User: The target is the SnoaL-like domain-containing protein, and the binder is a nanobody, numbered sequentially from its first residue.
Target sequence: MDDRDEFLAWFGTTWQAAEAALHAGDAGPRLSTWSSIEPVTLFGAWFSASGVDDVREVFRKLGESFSDTATSTVELLAAEVSGDLAYTAHREITAAAVDGRPRSYVLRVTQVYRREEGTWKVVHRHGDEELSSTR
Starting nanobody: QVQLQESGGGLVQAGGSLRLSCAASGSNLLIYRMGWYRQAPGKQRELVAHSDELRRTNYADSVKGRFTISRDNAKNTVYLQMNSLKPEDTAVYYCNAEGRRPMGPLEDYWGQGTQVTVSS

Here is the predicted structure of the unmutated complex.
């Protein structure tokens, strides 16, 4: 299995399961996908952080907000692997309860990953809310 | 849901120092933009010091080099170290936390304030 196939298998299983768990209120799997080796950075749609501890806190806070996942779908637009680095550009399409209220939203996301000890870890995430265009 | 409590104010002579504390409950301050503001009688509230969620700091020109904002994550507390105090620093000092929840409005929380009085 080449490096890109291995990465996509991990992204399509482990990472996507972690994303679904977050929106069901369990941040643990998503936290496990993040690197514990500095530097790590998050420019999130709602919270931003630099450093392992601050990123961990953002996801803990996000997990407290989400429940009752109805859908959690990823639309992959680009993925490349070069040695021990990978990136994705993707859309995250979510329907979940946010603070107990049903919400639907789409995030546009770039993530950068590093291979660490035989697995992939997120080292950078940039996401924003996709604007609702009426034009 | 975030509650902020300032402490450490008081009366001090010009040239002296004070350390203000802002303790938080209800949420962890790590991910919030934190600020200290002050309001003197008859004046508008003004920004004194700011620490964003990426730990970048900014200061009002009138306090640069004299005041320092810092965070203690273990105590969930933000500090304002105020050195070389001047009578014009006399004001009520307020702690502020600003952030945004998923799909929600901007969260904007204020403490009750602590009085700093600098005598000449």
């Amino acid at each position: 299995m080449d490096d890109r196939d291995e990465f996509l298998a991990w992204f399509g299983t482990t990472w996507q399961a972690a994303e679904a768990a977050l929106h069901a209120g369990d941040a643990g799997p998503r936290l496990s996908t993040w690197s514990s080796i500095e530097p790590v950075t998050l420019f999130g749609a709602w919270f931003s952080a630099s450093g392992v501890d601050d990123v961990r806190e953002v996801f803990r806070k996000l997990g407290e907000s989400f429940s009752d996942t109805a859908t959690s779908t990823v639309e992959l637009l680009a993925a490349e692997v070069s040695g021990d680095l990978a990136y994705t550009a993707h859309r995250e399409i979510t329907a979940a309860a946010v603070d107990g209220r049903p919400r639907s939203y789409v995030l546009r996301v770039t993530q950068v990953y590093r291979r660490e000890e035989g697995t992939w870890k997120v080292v950078h995430r940039h996401g924003d809310e996709e604007l609702s265009s009426t034009r | 849901q975030v509650q902020l409590q300032e402490s450490g104010g008081g009366l001090v002579q010009a040239g002296g120092s004070l350390r203000l504390s802002c303790a938080a409950s209800g949420s962890n301050l790590l991910i919030y933009r934190m600020g200290w503001y002050r309001q003197a009688p008859g004046k508008q509230r003004e920004l004194v010091a700011h620490s964003d969620e990426l730990r970048r700091t900014n200061y009002a020109d009138s306090v640069k080099g004299r005041f320092t904002i810092s965070r203690d994550n273990a105590k969930n507390t933000v500090y304002l170290q105020m050195n070389s105090l001047k009578p014009e620093d006399t004001a009520v000092y307020y702690c502020n936390a600003e952030g945004r929840r998923p799909m929600g409005p901007l969260e904007d929380y204020w403490g009750q304030g602590t009085q700093v009085t600098v005598s000449s």
Structures and outcomes here are all computed, not measured: each change is judged by how a structure prediction model rates the resulting interface. First variant: what does Glu98Leu do, just ahead of CDR3's arginines?

Model: It underperforms the starting design in silico by a large margin, so the start remains the current lead. The binder's Glu98 has no steady contact with the target, yet with Leu98 the model no longer settles on a trustworthy placement. The replacement trades a negative charge for a greasy side chain, but the contacts don't explain why that matters so much.

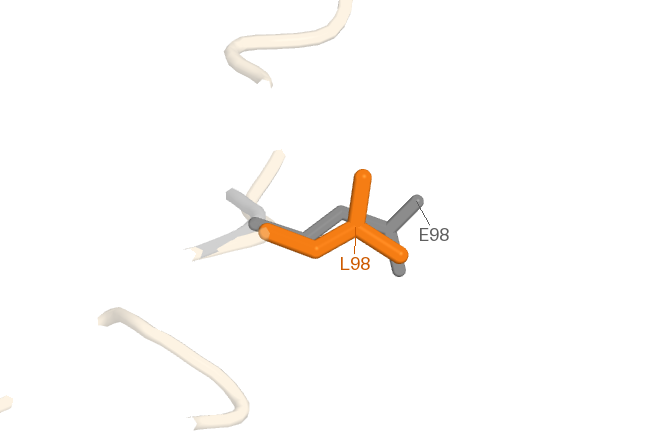
Close-up of Glu98Leu laid onto the earlier design's pose, old side chain gray and new one orange; no target residue (blue) is close enough to be drawn. Dashes in these pictures mark polar contacts in a single prediction; a bond that most other predictions lack is treated as absent in the text.

User: Next, three replacements together: Asn28Ser in CDR1, with Arg100Ile and Arg101Glu in CDR3. How does that variant fare?

Model: It is a far poorer predicted binder, and the current lead stays unchanged. In the lead, Asn28 only grazes the target's Glu57 and Arg60. Arg100 lies against the target's Trp46 and forms a salt bridge with its Glu129, while Arg101 pairs with its Asp99. The variant has no reliable pose. Ile100 cannot form a salt bridge, and Glu101 would bring a negative charge towards Asp99, which probably hurts. The three changes came together, so the blame can't be divided.

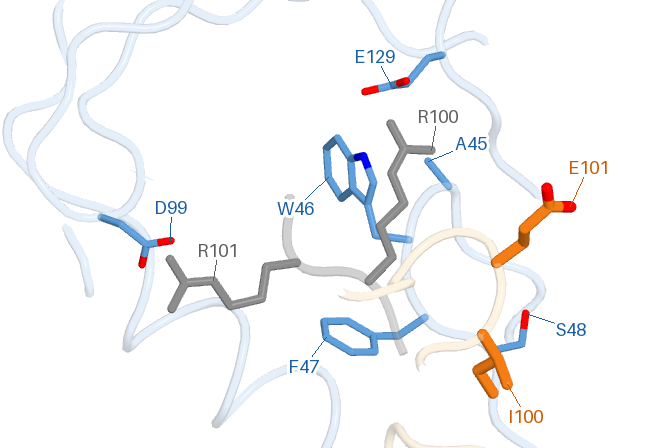
Close-up of Arg100Ile and Arg101Glu laid onto the earlier design's pose, with target residues including Trp46, Asp99 and Glu129.

User: What if only Arg100 changes, as Arg100Phe?

Model: That alone is predicted to impair binding severely, so Arg100 stays. Phe100 could in principle still stack on the target's Trp46, but it has no charge to offer Glu129. Losing that pairing may contribute, though the model gives no dependable placement from which to read new contacts.

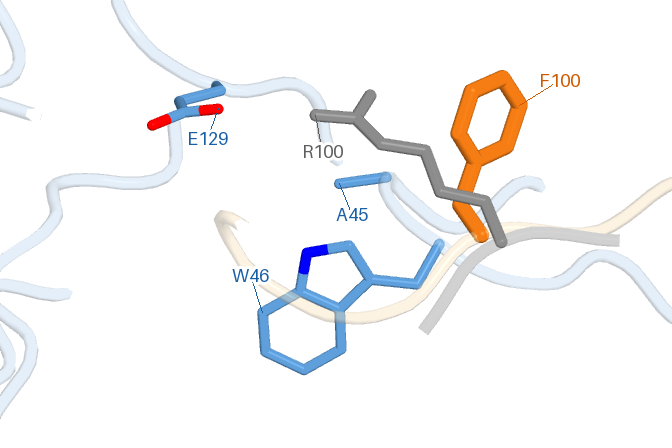
Close-up of Arg100Phe, with the target's Ala45, Trp46 and Glu129.

User: Moving to CDR2, what about Glu53Lys, a full reversal of charge?

Model: The variant falls far behind the current lead in silico and is dropped. Glu53 makes only marginal contact with the target's Ser48, and Lys53 leaves the model without a convincing pose. So slight a contact doesn't account for so large a loss. The result says that this charge reversal is poorly tolerated, not why.

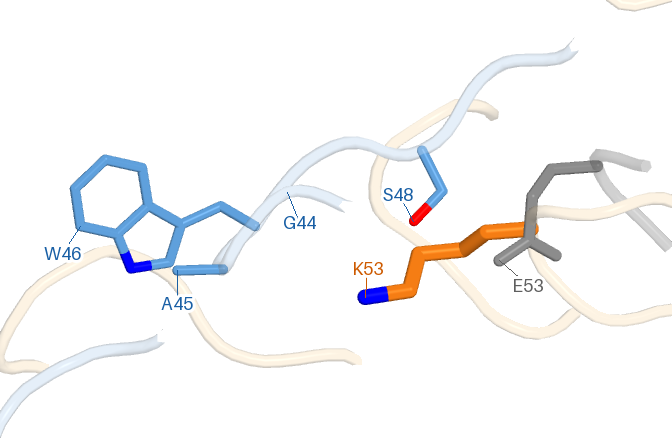
Close-up of Glu53Lys, with target residues Gly44, Ala45, Trp46 and Ser48.

User: In CDR1, Leu30 rests on the target's Glu57. Does Leu30Phe, a larger and aromatic side chain, change the picture?

Model: It is a poorer predicted binder, by a plain margin rather than a drastic one, and Leu30 is kept. The predicted arrangement loses its certainty, so Phe30's own contacts can't be read. The extra bulk may fit less well here, but that is only an inference.

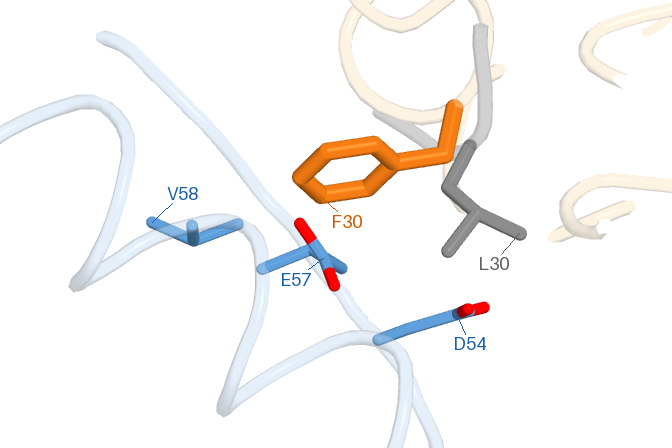
Close-up of Leu30Phe, with the target's Asp54, Glu57 and Val58.

User: Another triple: Arg55Gly in CDR2, plus Pro102Val and Leu106Pro in CDR3. What is predicted?

Model: Binding is predicted to be badly impaired, and none of the three is carried forward. Arg55 forms a salt bridge with the target's Asp54, Pro102 lies on its Trp46 and Phe47, and Leu106 has no steady contact. The variant yields no pose worth interpreting. Gly55 has no side chain to pair with Asp54, a likely cost, but the other two changes may matter as much.

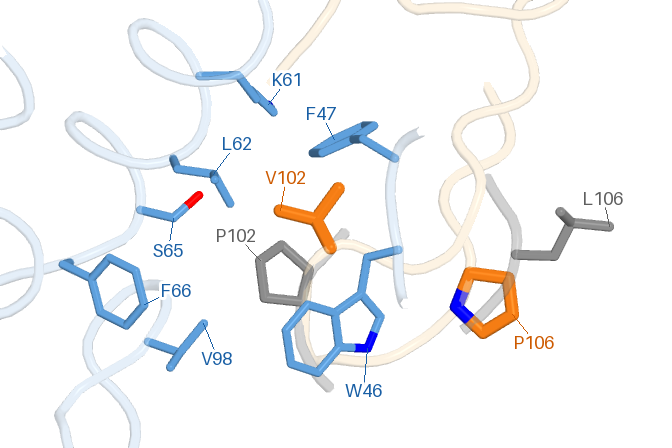
Close-up of Pro102Val and Leu106Pro, with target residues including Trp46, Phe47, Leu62 and Val98.

User: Now Ser27Asp and Leu30Asn in CDR1, with Pro102His in CDR3. Better or worse than the start?

Model: Better: this variant outperforms the start in silico and becomes the current lead, with all three replacements carried forward. Ser27 hardly met the target's Lys61, whereas Asp27 forms salt bridges with Arg60 and Lys61, despite sitting near the like-charged Glu57. Asn30 keeps its packing on Glu57 and adds a hydrogen bond to Asp54. His102 gives up Trp46 and Phe47 as packing partners, resting on Ala45 instead, with a backbone-to-backbone hydrogen bond to Trp46. Arg100 loses its salt bridge with Glu129, so that pairing is not indispensable. Asp27's new charge pairing is a plausible source of the gain, but this trial can't isolate it.

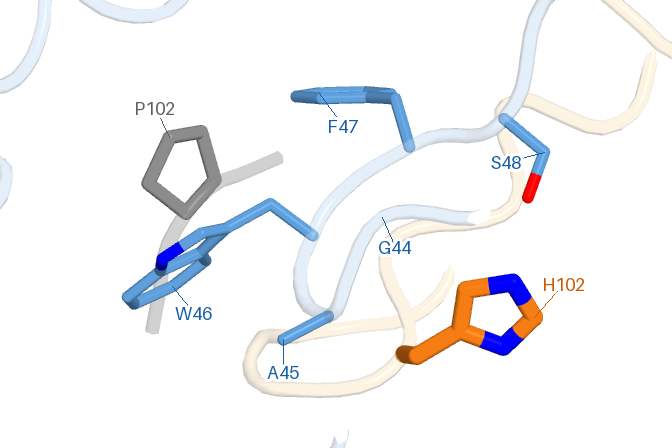
Close-up of Pro102His, the old binder laid onto the new pose, with target residues including Ala45, Trp46 and Phe47.

User: From that lead, what do Ile31Met, Tyr32Arg and Glu53Leu do together?

Model: They make a much poorer predicted binder, so the lead is unchanged. Ile31 nestles among the target's Phe47, Asp54, Glu57, Val58 and Lys61; Tyr32 touches Lys61 lightly; Glu53 packs on Ser48. With all three replaced, the pose is no longer credible. Arg32 would bring a positive charge near Lys61, which may be unfavourable, but the separate effects are hidden.

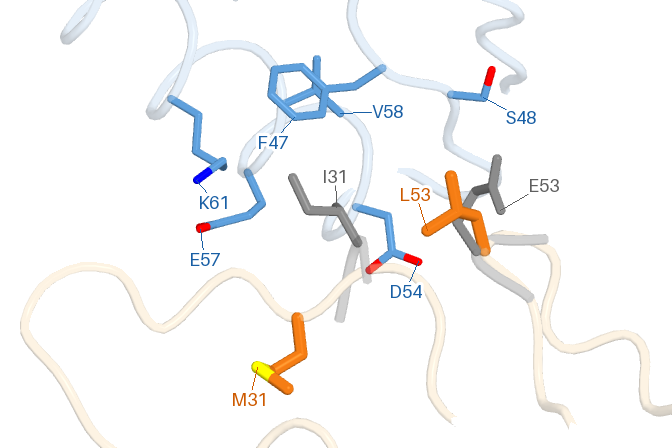
Close-up of Ile31Met and Glu53Leu laid onto the earlier design's pose, with target residues including Phe47, Ser48, Glu57 and Lys61.

User: And Ile31Ser, Leu54Trp and His102Tyr, one in each CDR?

Model: This variant also trails the current lead by a wide margin, and all three are set aside. Ser31 is smaller and more polar than the isoleucine that fills the pocket around the target's Phe47 and Val58, so lost greasy contact is a reasonable suspicion. Leu54 had been packing on Ala49 and Ser50, and His102 on Ala45. No confident new interface replaces these contacts, and the trial doesn't show which change does the damage.

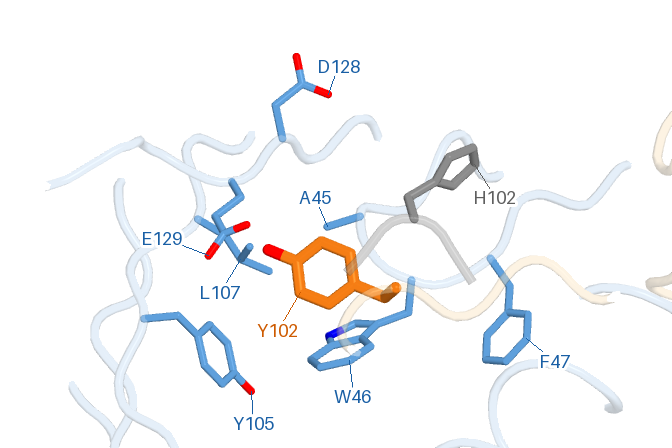
Close-up of His102Tyr laid onto the earlier design's pose, with target residues including Ala45, Trp46, Tyr105 and Glu129.

User: Tyr32 has only a light contact with the target's Lys61. What does Tyr32Pro do by itself?

Model: It is predicted to impair binding greatly, and Tyr32 remains. Proline removes the aromatic ring, and the model can't place the variant with any assurance. Such a faint contact doesn't explain a drop of this size, so Tyr32 seems to matter in a way the contact list doesn't capture.

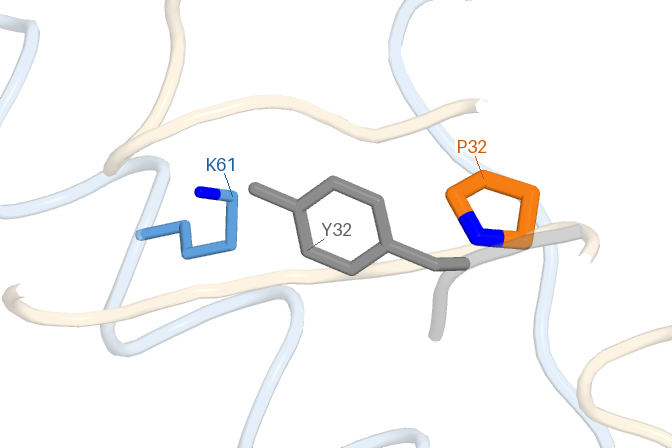
Close-up of Tyr32Pro laid onto the earlier design's pose, with the target's Lys61.

User: The lead now carries Asn30. How does Asn30Leu compare?

Model: It is a better predicted binder, so Leu30 returns and this variant becomes the current lead. The hydrogen bond from Asn30 to the target's Asp54 disappears, but Leu30 packs on both Asp54 and Glu57. Elsewhere, His102 gains packing on Trp46 and Leu62 and a hydrogen bond to Ser65. Against that, Asn28 loses a hydrogen bond to Glu57, Leu54 leaves Ser50 and Met103 leaves Ala45. A greasy side chain seems to suit this spot better than a polar one, perhaps helped by the changes around His102.

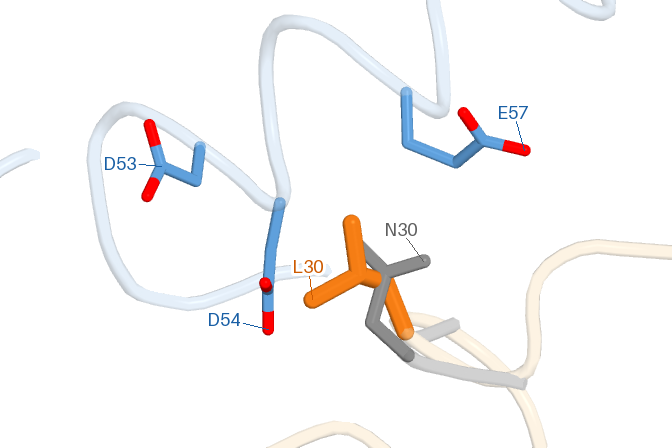
Close-up of Asn30Leu, with the target's Asp53, Asp54 and Glu57.

User: His102 is now well engaged, touching Trp46, Phe47, Leu62, Ser65, Phe66 and Val98 on the target. What about His102Pro?

Model: It outperforms the lead in silico and takes its place. Pro102 keeps Trp46, Phe47, Leu62 and Ser65 but gives up Phe66, Val98 and the hydrogen bond to Ser65. Meanwhile the neighbouring Arg101 gains a salt bridge with Glu64 and its own hydrogen bond to Ser65, though it also comes near the like-charged Lys61. Those gains may outweigh what histidine offered. With Leu30 and Pro102 both restored, the current lead differs from the starting nanobody only at Asp27.

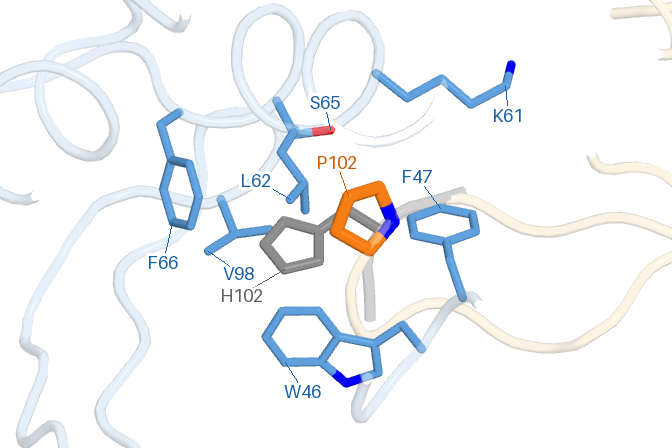
Close-up of His102Pro, with target residues including Trp46, Phe47, Leu62 and Ser65.

User: Does Leu30Phe behave differently in this new background?

Model: No, it is again a plainly poorer predicted binder, and Leu30 stays. This time the contacts are readable: Phe30 packs on the target's Asp54 and Glu57 and also reaches Val58. Arg100 even regains its salt bridge with Glu129. However, Ile31 loses Asp54, and Asn28 moves from Glu57 to Lys61. The larger ring may disturb its neighbours, but the contact changes are mixed and don't settle the matter.

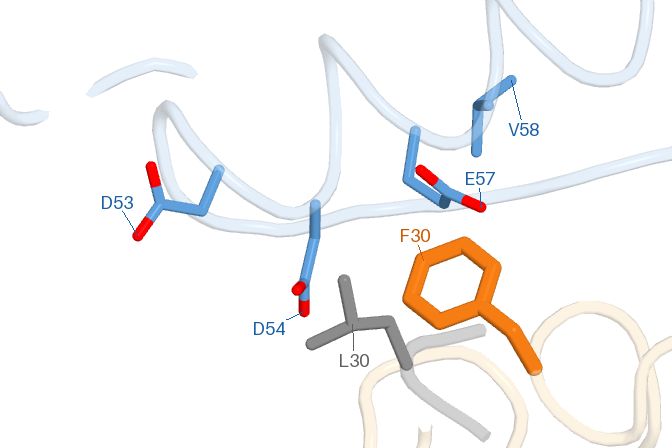
Close-up of Leu30Phe in the newer lead, with the target's Asp53, Asp54, Glu57 and Val58.

User: What about a CDR1 triple: Asp27Tyr, Asn28Gln and Leu30Met?

Model: It underperforms heavily in silico, and the current lead holds. The binder shifts on the target. Tyr27 has no steady contact, so Asp27's salt bridge with Lys61 is gone. Gln28 forms hydrogen bonds to Ser65 and to the backbone of Glu64, Met30 packs on Phe47, Lys61 and Leu62, and Tyr32 now engages Trp46 and Phe47. Yet Ile31 loses Phe47, Asp54 and Glu57. Losing the charge pairing is a likely cost, though the three replacements can't be separated.

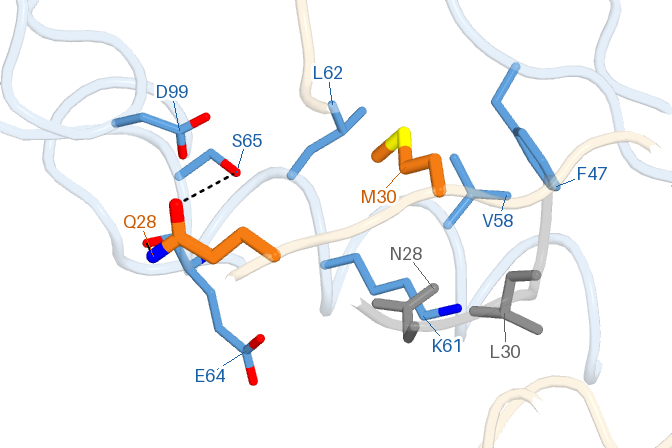
Close-up of Asn28Gln and Leu30Met, the old binder laid onto the new pose, with target residues including Phe47, Lys61, Glu64 and Ser65.

User: In CDR2, Leu54 packs on the target's Phe43, Ser48 and Ala49. Is Leu54Pro a workable swap?

Model: Not according to the predictions: the variant is far poorer than the current lead, and Leu54 is retained. Proline is also nonpolar, so lost greasiness can't be the whole story. Its smaller side chain may fill the space less well, but the model offers no firm pose to check that against.

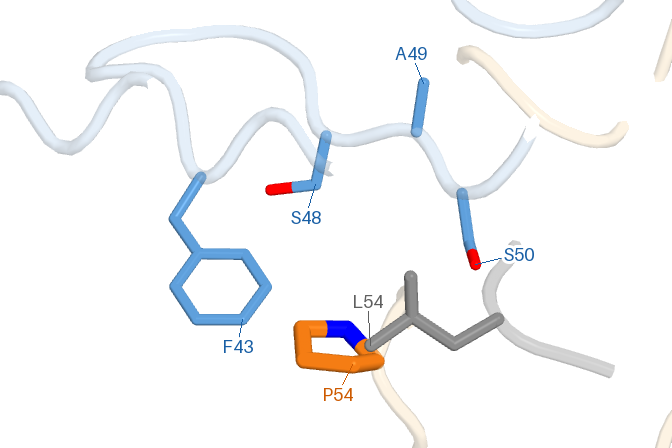
Close-up of Leu54Pro, with the target's Phe43, Ser48, Ala49 and Ser50.

User: And Glu53Ser, which is small and uncharged?

Model: It too is predicted to impair binding strongly, so Glu53 stays. Ser53 forms a hydrogen bond to the backbone of the target's Ser48, and the binder's Asn73 gains one to Asp54. In exchange, Asn28 loses its packing on Glu57 and Ile31 its packing on Asp54. These modest shifts don't explain the size of the drop.

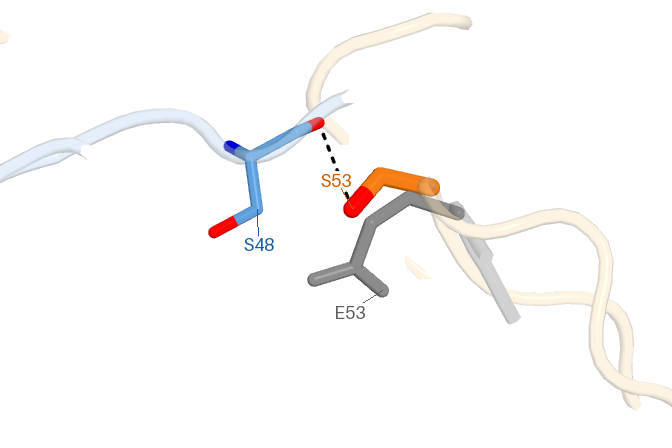
Close-up of Glu53Ser, with the target's Ser48.

User: Which design stands at the end?

Model: The best is the variant that brought back Pro102. It is a far better predicted binder than the start, with a confident predicted interface, and Ser27Asp is its only difference.
Final nanobody: QVQLQESGGGLVQAGGSLRLSCAASGDNLLIYRMGWYRQAPGKQRELVAHSDELRRTNYADSVKGRFTISRDNAKNTVYLQMNSLKPEDTAVYYCNAEGRRPMGPLEDYWGQGTQVTVSS

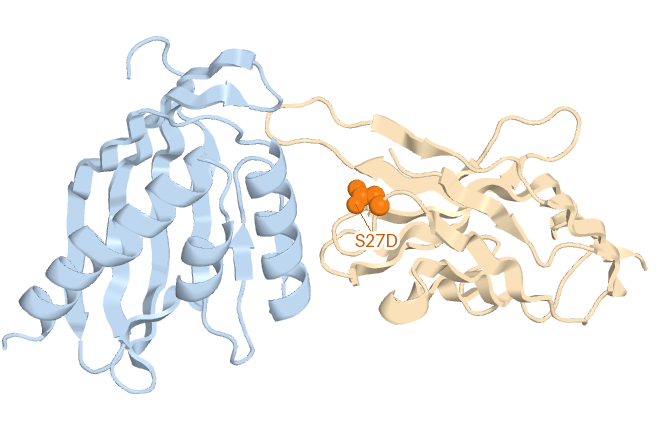
The whole final complex, target pale blue and binder pale orange, with the side chain that differs from the start shown as orange spheres.

User: So what does this target want from a binder?

Model: The predictions favor an acidic side chain at position 27, where Asp27 pairs with the target's Lys61; this is the clearest lesson, because it alone separates the final design from the start. Position 30 favors leucine: asparagine and phenylalanine each do worse in direct comparison, while methionine was tried only in company. Ile31 fills a mostly greasy niche around Phe47 and Val58, and both variants that replace it fail, though never on its own.

In CDR2, keep Leu54 against Phe43, Ser48 and Ala49, and Arg55 opposite Asp54, although Arg55 was tested only in a group. Keep Glu53 as well: lysine and serine each fail alone, for reasons the contacts leave open.

In CDR3, Arg100 lies along Trp46 and Phe47, and phenylalanine is a poor substitute. Arg101 suits the acidic Glu64 and Asp99, so an acidic residue there looks unwise, though that too was tested only in a group. Pro102 is favored over histidine on the Trp46, Phe47 and Leu62 surface, beside Met103, which was never varied. Finally, avoid treating quiet positions as free: Glu98Leu and Tyr32Pro are both predicted to be very costly despite little or no direct contact.